# Mutating a minibinder against a prophage terminase subunit

The target is the prophage LambdaCh01 terminase small subunit from Eubacterium.

Target sequence: MTERLKKAVDKYIECGDKKEALAFGEYQMRSMYLFDRPEVKAYIESKNPKIATSDEILEYCSKIMRGEEEEPVPIKEKDEDGNTVITVLSQPVSLATRIKVAELLGKRNGTFSESKKTENVLPVVIKDDLYE

Starting minibinder: SEERRRLLEEKRRLQERFKEALERFFERILELESSGEDALEAFRAMLAAILEYFRRMRELNMRIVRAS

Every structure and binding outcome here comes from computation, and nothing has been measured.

## 1. L30I

Q: Does L30I favour or disfavour binding to the target?

A: It is predicted to favour binding. In the binder's first helix, L30 rests against target K107 and R108. Isoleucine keeps both and adds T111, so its branching may fit this surface better. That apparently outweighs two losses elsewhere: binder A48's backbone hydrogen bond to target N48, and binder L51's contact with target P49. This becomes the working design, which is always the best so far and the basis for the next comparison.

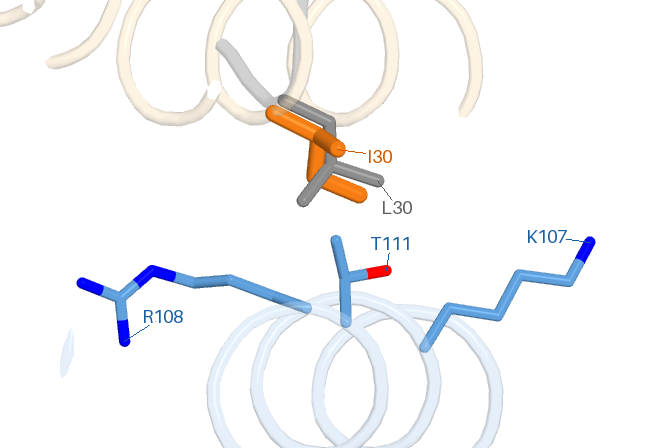
L30I beside target K107, R108 and T111, with the old side chain gray, the new one orange and target residues blue. The close-ups each come from a single predicted structure, whose polar contacts are dashed; the discussion ignores those that don't recur across predictions.

## 2. A21R and I50Y

Q: Are A21R and I50Y together positive, negative or null for affinity?

A: Strongly negative, by prediction. Binder A21, in the first helix, lies against target C15, and I50, in the second, against target Y60. With both enlarged, the binder has no reliable placement. Crowding is plausible, but either mutation could be responsible.

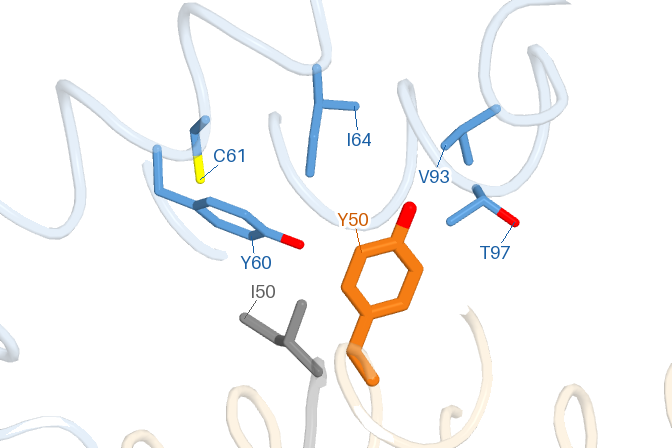
I50Y with target Y60, C61, I64, V93 and T97.

## 3. L51M

Q: Would L51M make the binder better?

A: Probably not; its predicted binding is much worse. L51, midway along the second helix, touches target Y60, and with methionine the binding arrangement becomes uncertain. A branched leucine may fit better than a flexible chain, though that contact hardly explains so large a drop.

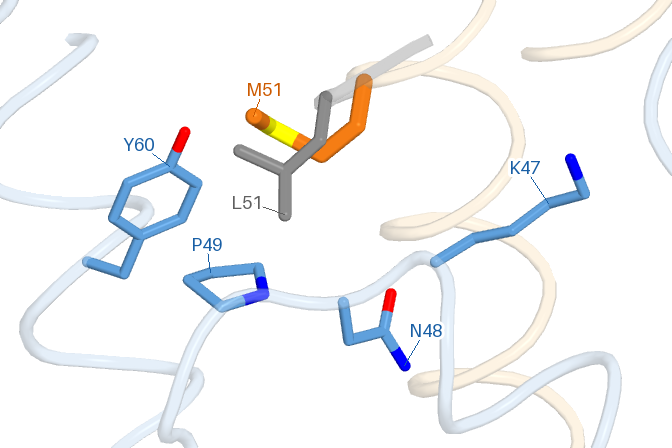
L51M with target K47, N48, P49 and Y60.

## 4. E41K and F54K

Q: Do E41K and F54K together favour or disfavour binding?

A: They are predicted to disfavour it strongly. In the second helix, binder E41 forms a salt bridge with target K41, while F54 covers target I64 and V93. The double mutant finds no dependable fit. One lysine would face a like charge and the other a hydrophobic patch, so either could do harm.

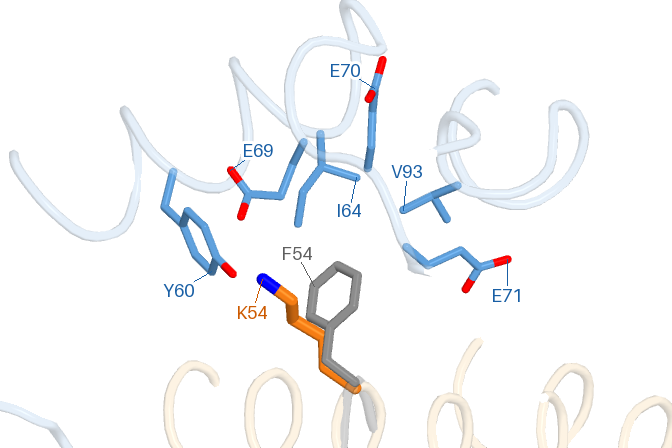
F54K laid onto the earlier design's pose, with target Y60, I64, E71 and V93.

## 5. F25M and R66E

Q: How do F25M and R66E rate together for affinity?

A: Strongly negative in the prediction. Binder F25, in the first helix, sits against target Y12, I13 and G16, while R66, near the end of the second, only grazes target K76. No convincing complex emerges. Losing the well-packed ring seems the likelier cause, but the two effects cannot be separated.

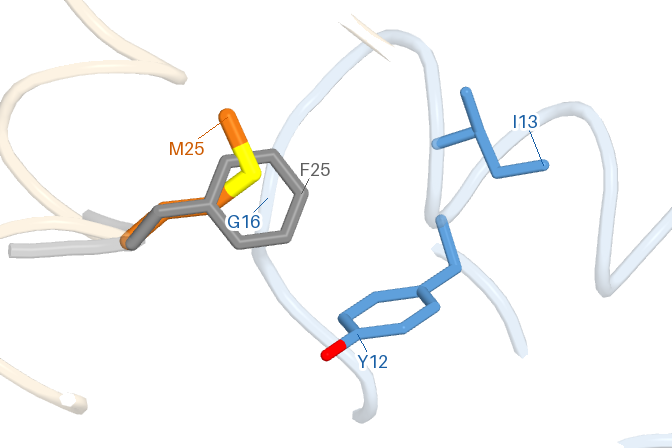
F25M overlaid on the earlier design's pose, with target Y12, I13 and G16.

## 6. E41Q

Q: Would E41Q improve the binder?

A: Probably not; it is predicted to bind far worse. Glutamine keeps the size of binder E41 but lacks the charge for a salt bridge to target K41, and the binder's position becomes unclear. The negative charge appears to matter, which would also fit the E41K result in design 4.

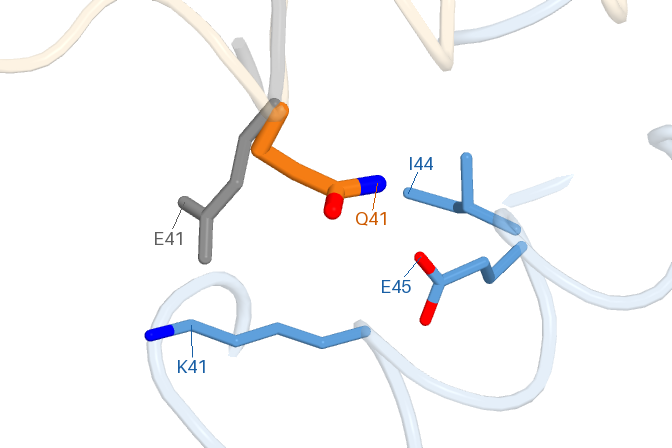
E41Q laid onto the earlier design's pose, with target K41, I44 and E45.

## 7. K19F and R66A

Q: Do K19F and R66A together favour or disfavour binding?

A: They are predicted to favour it strongly. Binder K19, in the first helix, touches only target K100, whereas phenylalanine spreads across A96, T97 and K100. Position 66 just brushes target K76 both before and after. Elsewhere, binder L22 gains target L104, while binder F18 and I50 ease away from target T97 and Y60, respectively.

The ring offers more nonpolar surface and removes a positive charge beside a target lysine. That could explain the gain, but neither mutation is tested alone. Both enter the working design.

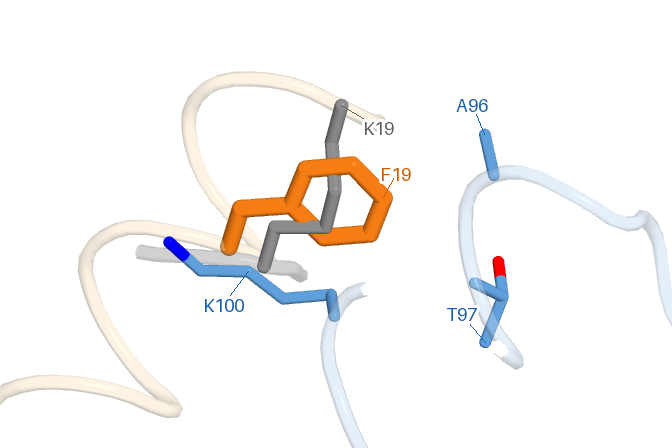
K19F with target A96, T97 and K100.

## 8. L22Y

Q: Is L22Y positive, negative or null for affinity?

A: Very negative, according to the prediction. Binder L22, in the first helix, leans on target L104. With tyrosine there is no trustworthy bound arrangement, perhaps because a bulky ring with a polar tip fits poorly where two leucines meet.

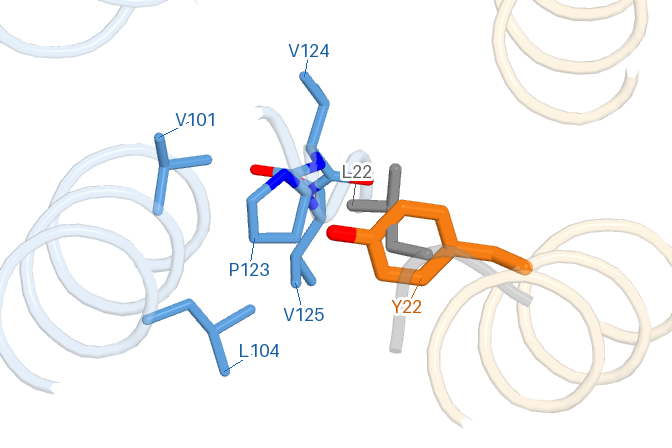
L22Y with target V101, L104 and the P123 to V125 stretch.

## 9. F43P

Q: Would F43P make the binder better?

A: Probably not; the modelled binding is worse. F43, early in the second helix, lies across target S54, I57 and L58. Proline instead meets A52, T53 and S54, and the binder shifts. Binder F25 and F26 pick up contacts around target S54 to L58, while binder A21 and R24 lose their hold on target C15 and G16. Proline removes the ring and tends to disrupt helices, and both effects may contribute.

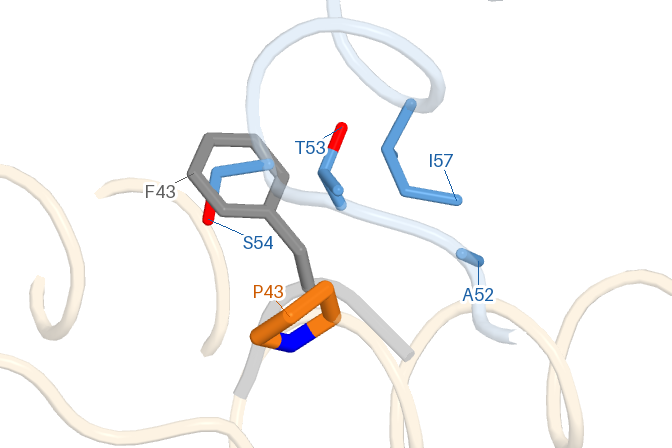
F43P with target A52, T53, S54 and I57, the old binder laid onto the new pose.

## 10. R58I

Q: Does R58I favour or disfavour binding?

A: It is predicted to do neither. Arginine and isoleucine at this second-helix position both touch target P72, suggesting that the contact needs carbon atoms more than charge. Small shifts elsewhere, including binder E41 nearing the like-charged target D36, have little net effect. The working design keeps R58.

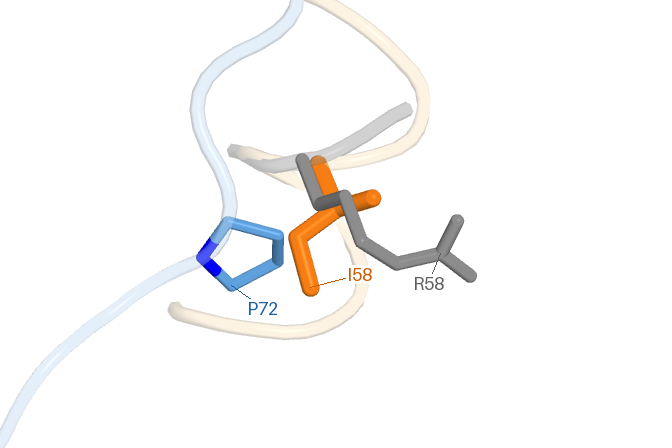
R58I beside target P72.

## 11. F25L and V65M

Q: Are F25L and V65M together positive, negative or null for affinity?

A: Heavily negative, as computed. Binder F25 now contacts target Y12 and G16, while V65, late in the second helix, nestles among target P74, I75, K76 and I86. The mutant has no well-defined place on the target. Both replacements are hydrophobic, so shape may be the problem, at either site or both.

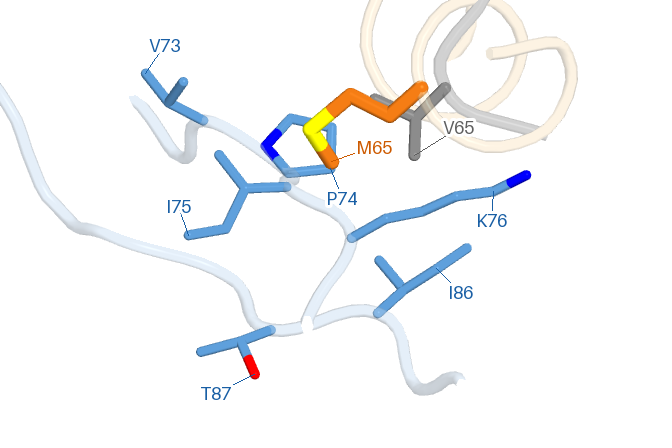
V65M overlaid on the earlier design's pose, with target P74, I75, K76 and I86.

## 12. F43W

Q: Would F43W improve the binder?

A: Probably not; its predicted binding looks unchanged. Tryptophan keeps phenylalanine's contacts with target S54, I57 and L58 and reaches R108, while binder L51 loses target Y60. There seems to be room for a larger ring but no net reward for it, and F43 stays.

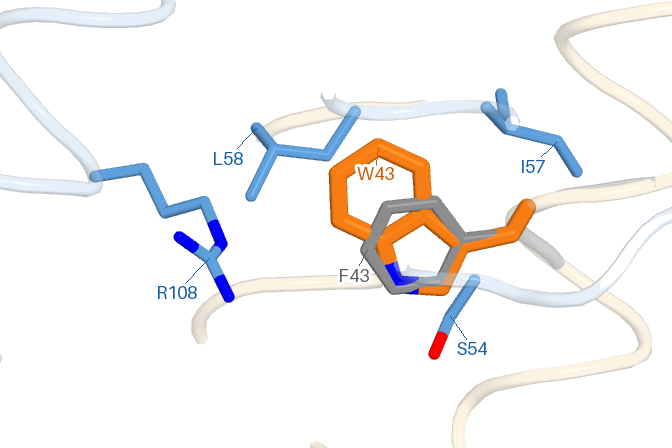
F43W with target S54, I57, L58 and R108.

## 13. F54H

Q: Does F54H favour or disfavour binding?

A: Neither, in the prediction. Binder F54 touches target I64 and V93, and the smaller, more polar histidine keeps only V93. Meanwhile, binder I50 takes over from L51 against target Y60. A ring covering part of this patch appears sufficient. The working design retains F54.

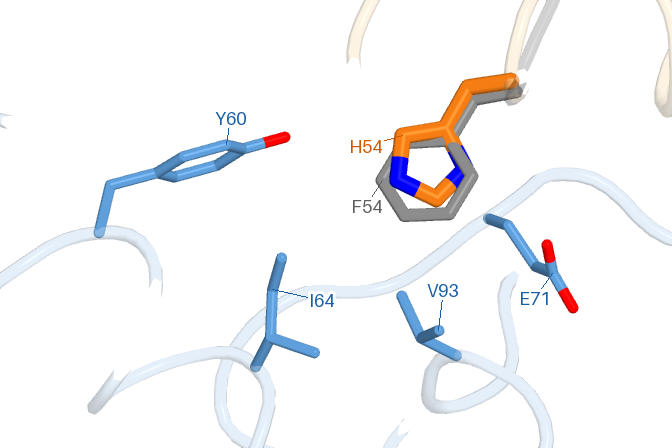
F54H with target Y60, I64, E71 and V93.

## 14. F25R

Q: How does F25R rate for affinity?

A: Strongly negative, the prediction says. Arginine replaces the ring that lies against target Y12 and G16, and the binder no longer settles reliably. A flexible, charged chain is probably a poor substitute for a flat surface so close to the target's backbone.

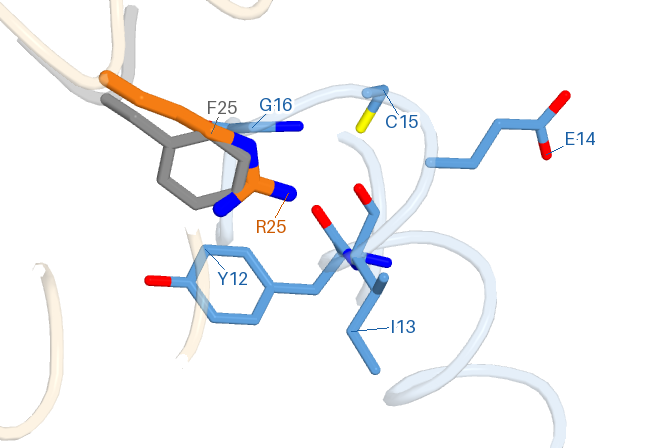
F25R laid onto the earlier design's pose, with target Y12 through G16.

## 15. F25Y

Q: Would F25Y make the binder better?

A: Probably, yes; it is predicted to bind better. Tyrosine preserves the packing against target Y12 and G16 and adds hydrogen bonding to the backbone of Y12 and I13. The ring seems to hold its hydroxyl where the backbone can use it. This fits the earlier variants at position 25, which all lack a ring, although methionine and leucine came with other mutations. F25Y joins the working design.

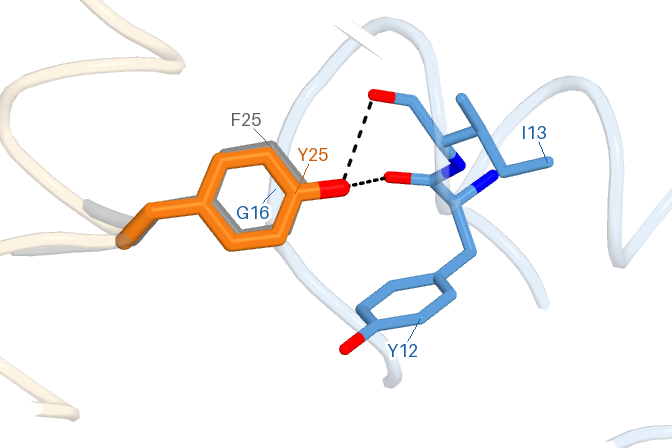
F25Y with target Y12, I13 and G16.

## 16. R56V

Q: Does R56V favour or disfavour binding?

A: It is predicted to disfavour binding. Binder R56, in the second helix, forms a salt bridge with target E14. Valine is short and uncharged and makes no lasting contact with the target, so the missing charge pair is the likely cost.

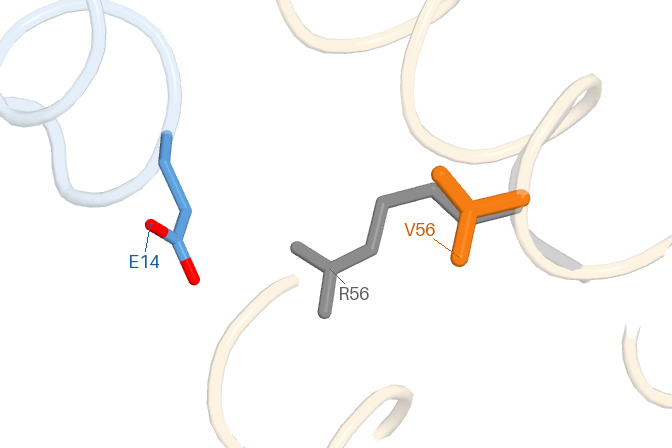
R56V near target E14.

## 17. R56Y

Q: Is R56Y positive, negative or null for affinity?

A: Sharply negative, as modelled. Tyrosine cannot replace arginine's salt bridge to target E14 either, and this time the whole arrangement becomes doubtful. Both substitutions suggest a need for positive charge, but the contacts do not explain why tyrosine fares worse than valine.

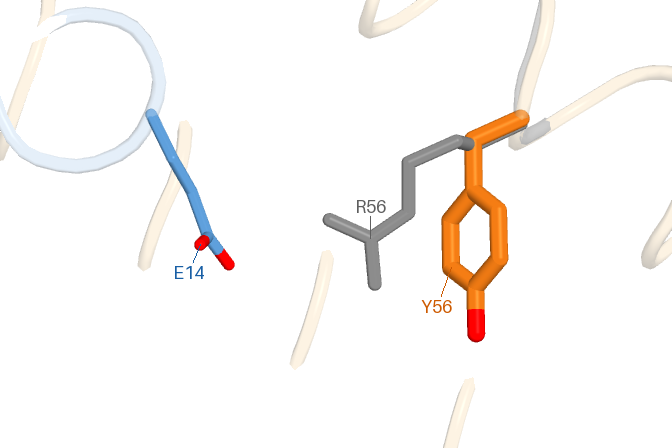
R56Y overlaid on the earlier design's pose, near target E14.

## 18. F18N and F43T

Q: Would F18N and F43T together improve the binder?

A: Probably not; predicted binding is much worse. Binder F18, in the first helix, only skims target T97, while F43 covers target S54, I57 and L58. With small polar residues at both sites, no credible complex forms. Losing the ring at 43 would fit the proline and tryptophan results, but F18N may contribute too.

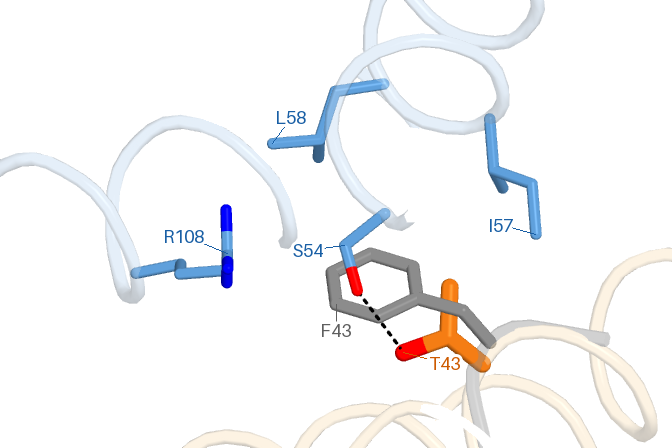
F43T with target S54, I57, L58 and R108.

## 19. V65G

Q: Does V65G favour or disfavour binding?

A: It is expected to disfavour binding. Binder V65 sits against target P74, K76 and I86, whereas glycine makes only faint contact with P74 and I86. Binder N61 also trades its packing on target P74 for a hydrogen bond to the P72 backbone. This and other new contacts, such as binder Q15's hydrogen bond to target S94, apparently cannot offset the lost side chain. Glycine may also loosen the helix. V65 stays.

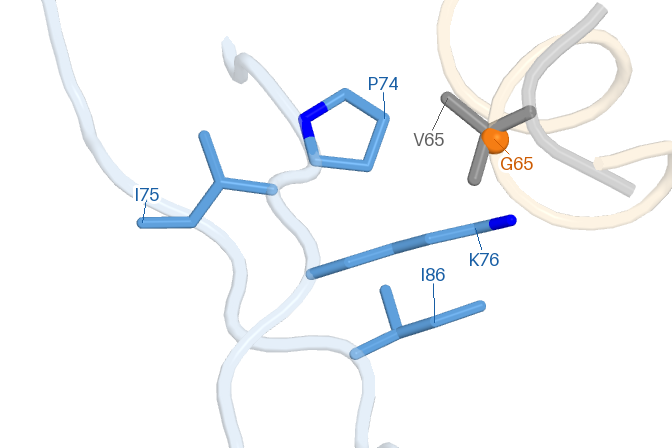
V65G with target P74, I75, K76 and I86.

## The best design

Design 15 is the best overall, carrying K19F, F25Y, L30I and R66A. Its interface is confidently modelled, and it is predicted to bind far better than the starting minibinder.

Final sequence: SEERRRLLEEKRRLQERFFEALERYFERIIELESSGEDALEAFRAMLAAILEYFRRMRELNMRIVAAS

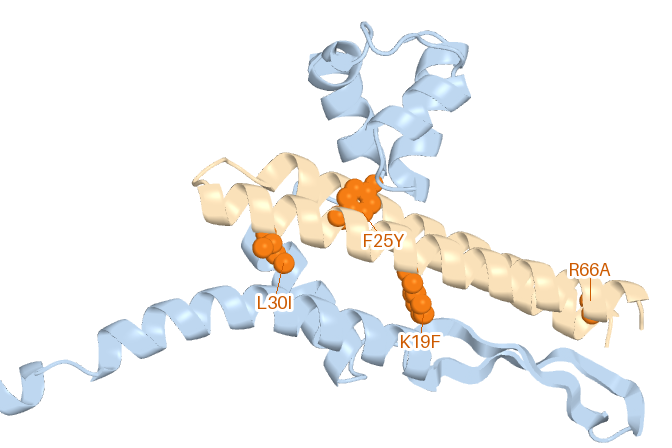
The whole final complex, with the target pale blue, the binder pale orange and the side chains that differ from the start as orange spheres.

## What this target wants from a binder

On the binder's first helix, the predictions favour tyrosine at 25, packing on target Y12 and G16 and hydrogen bonding to the nearby backbone. They prefer isoleucine to leucine at 30, against target K107 and R108, and leucine to tyrosine at 22. Phenylalanine at 19, over target A96, T97 and K100, is favoured in combination with alanine at 66.

On the second helix, they favour a large aromatic at 43 over target I57 and L58, leucine at 51 by target Y60, and valine at 65 among target P74, K76 and I86. Arginine at 56 pairs with target E14. Glutamate at 41 also seems worth keeping, although its salt bridge to target K41 is absent from the final model. There is more freedom at 54, which accepts histidine, and at 58, which accepts isoleucine.

The predictions argue against removing the ring at 25, neutralising 41 or 56, and placing proline at 43 or glycine at 65. Extra bulk needs care too: tryptophan at 43 brings no predicted gain, and enlarging 21 and 50 together is strongly disfavoured.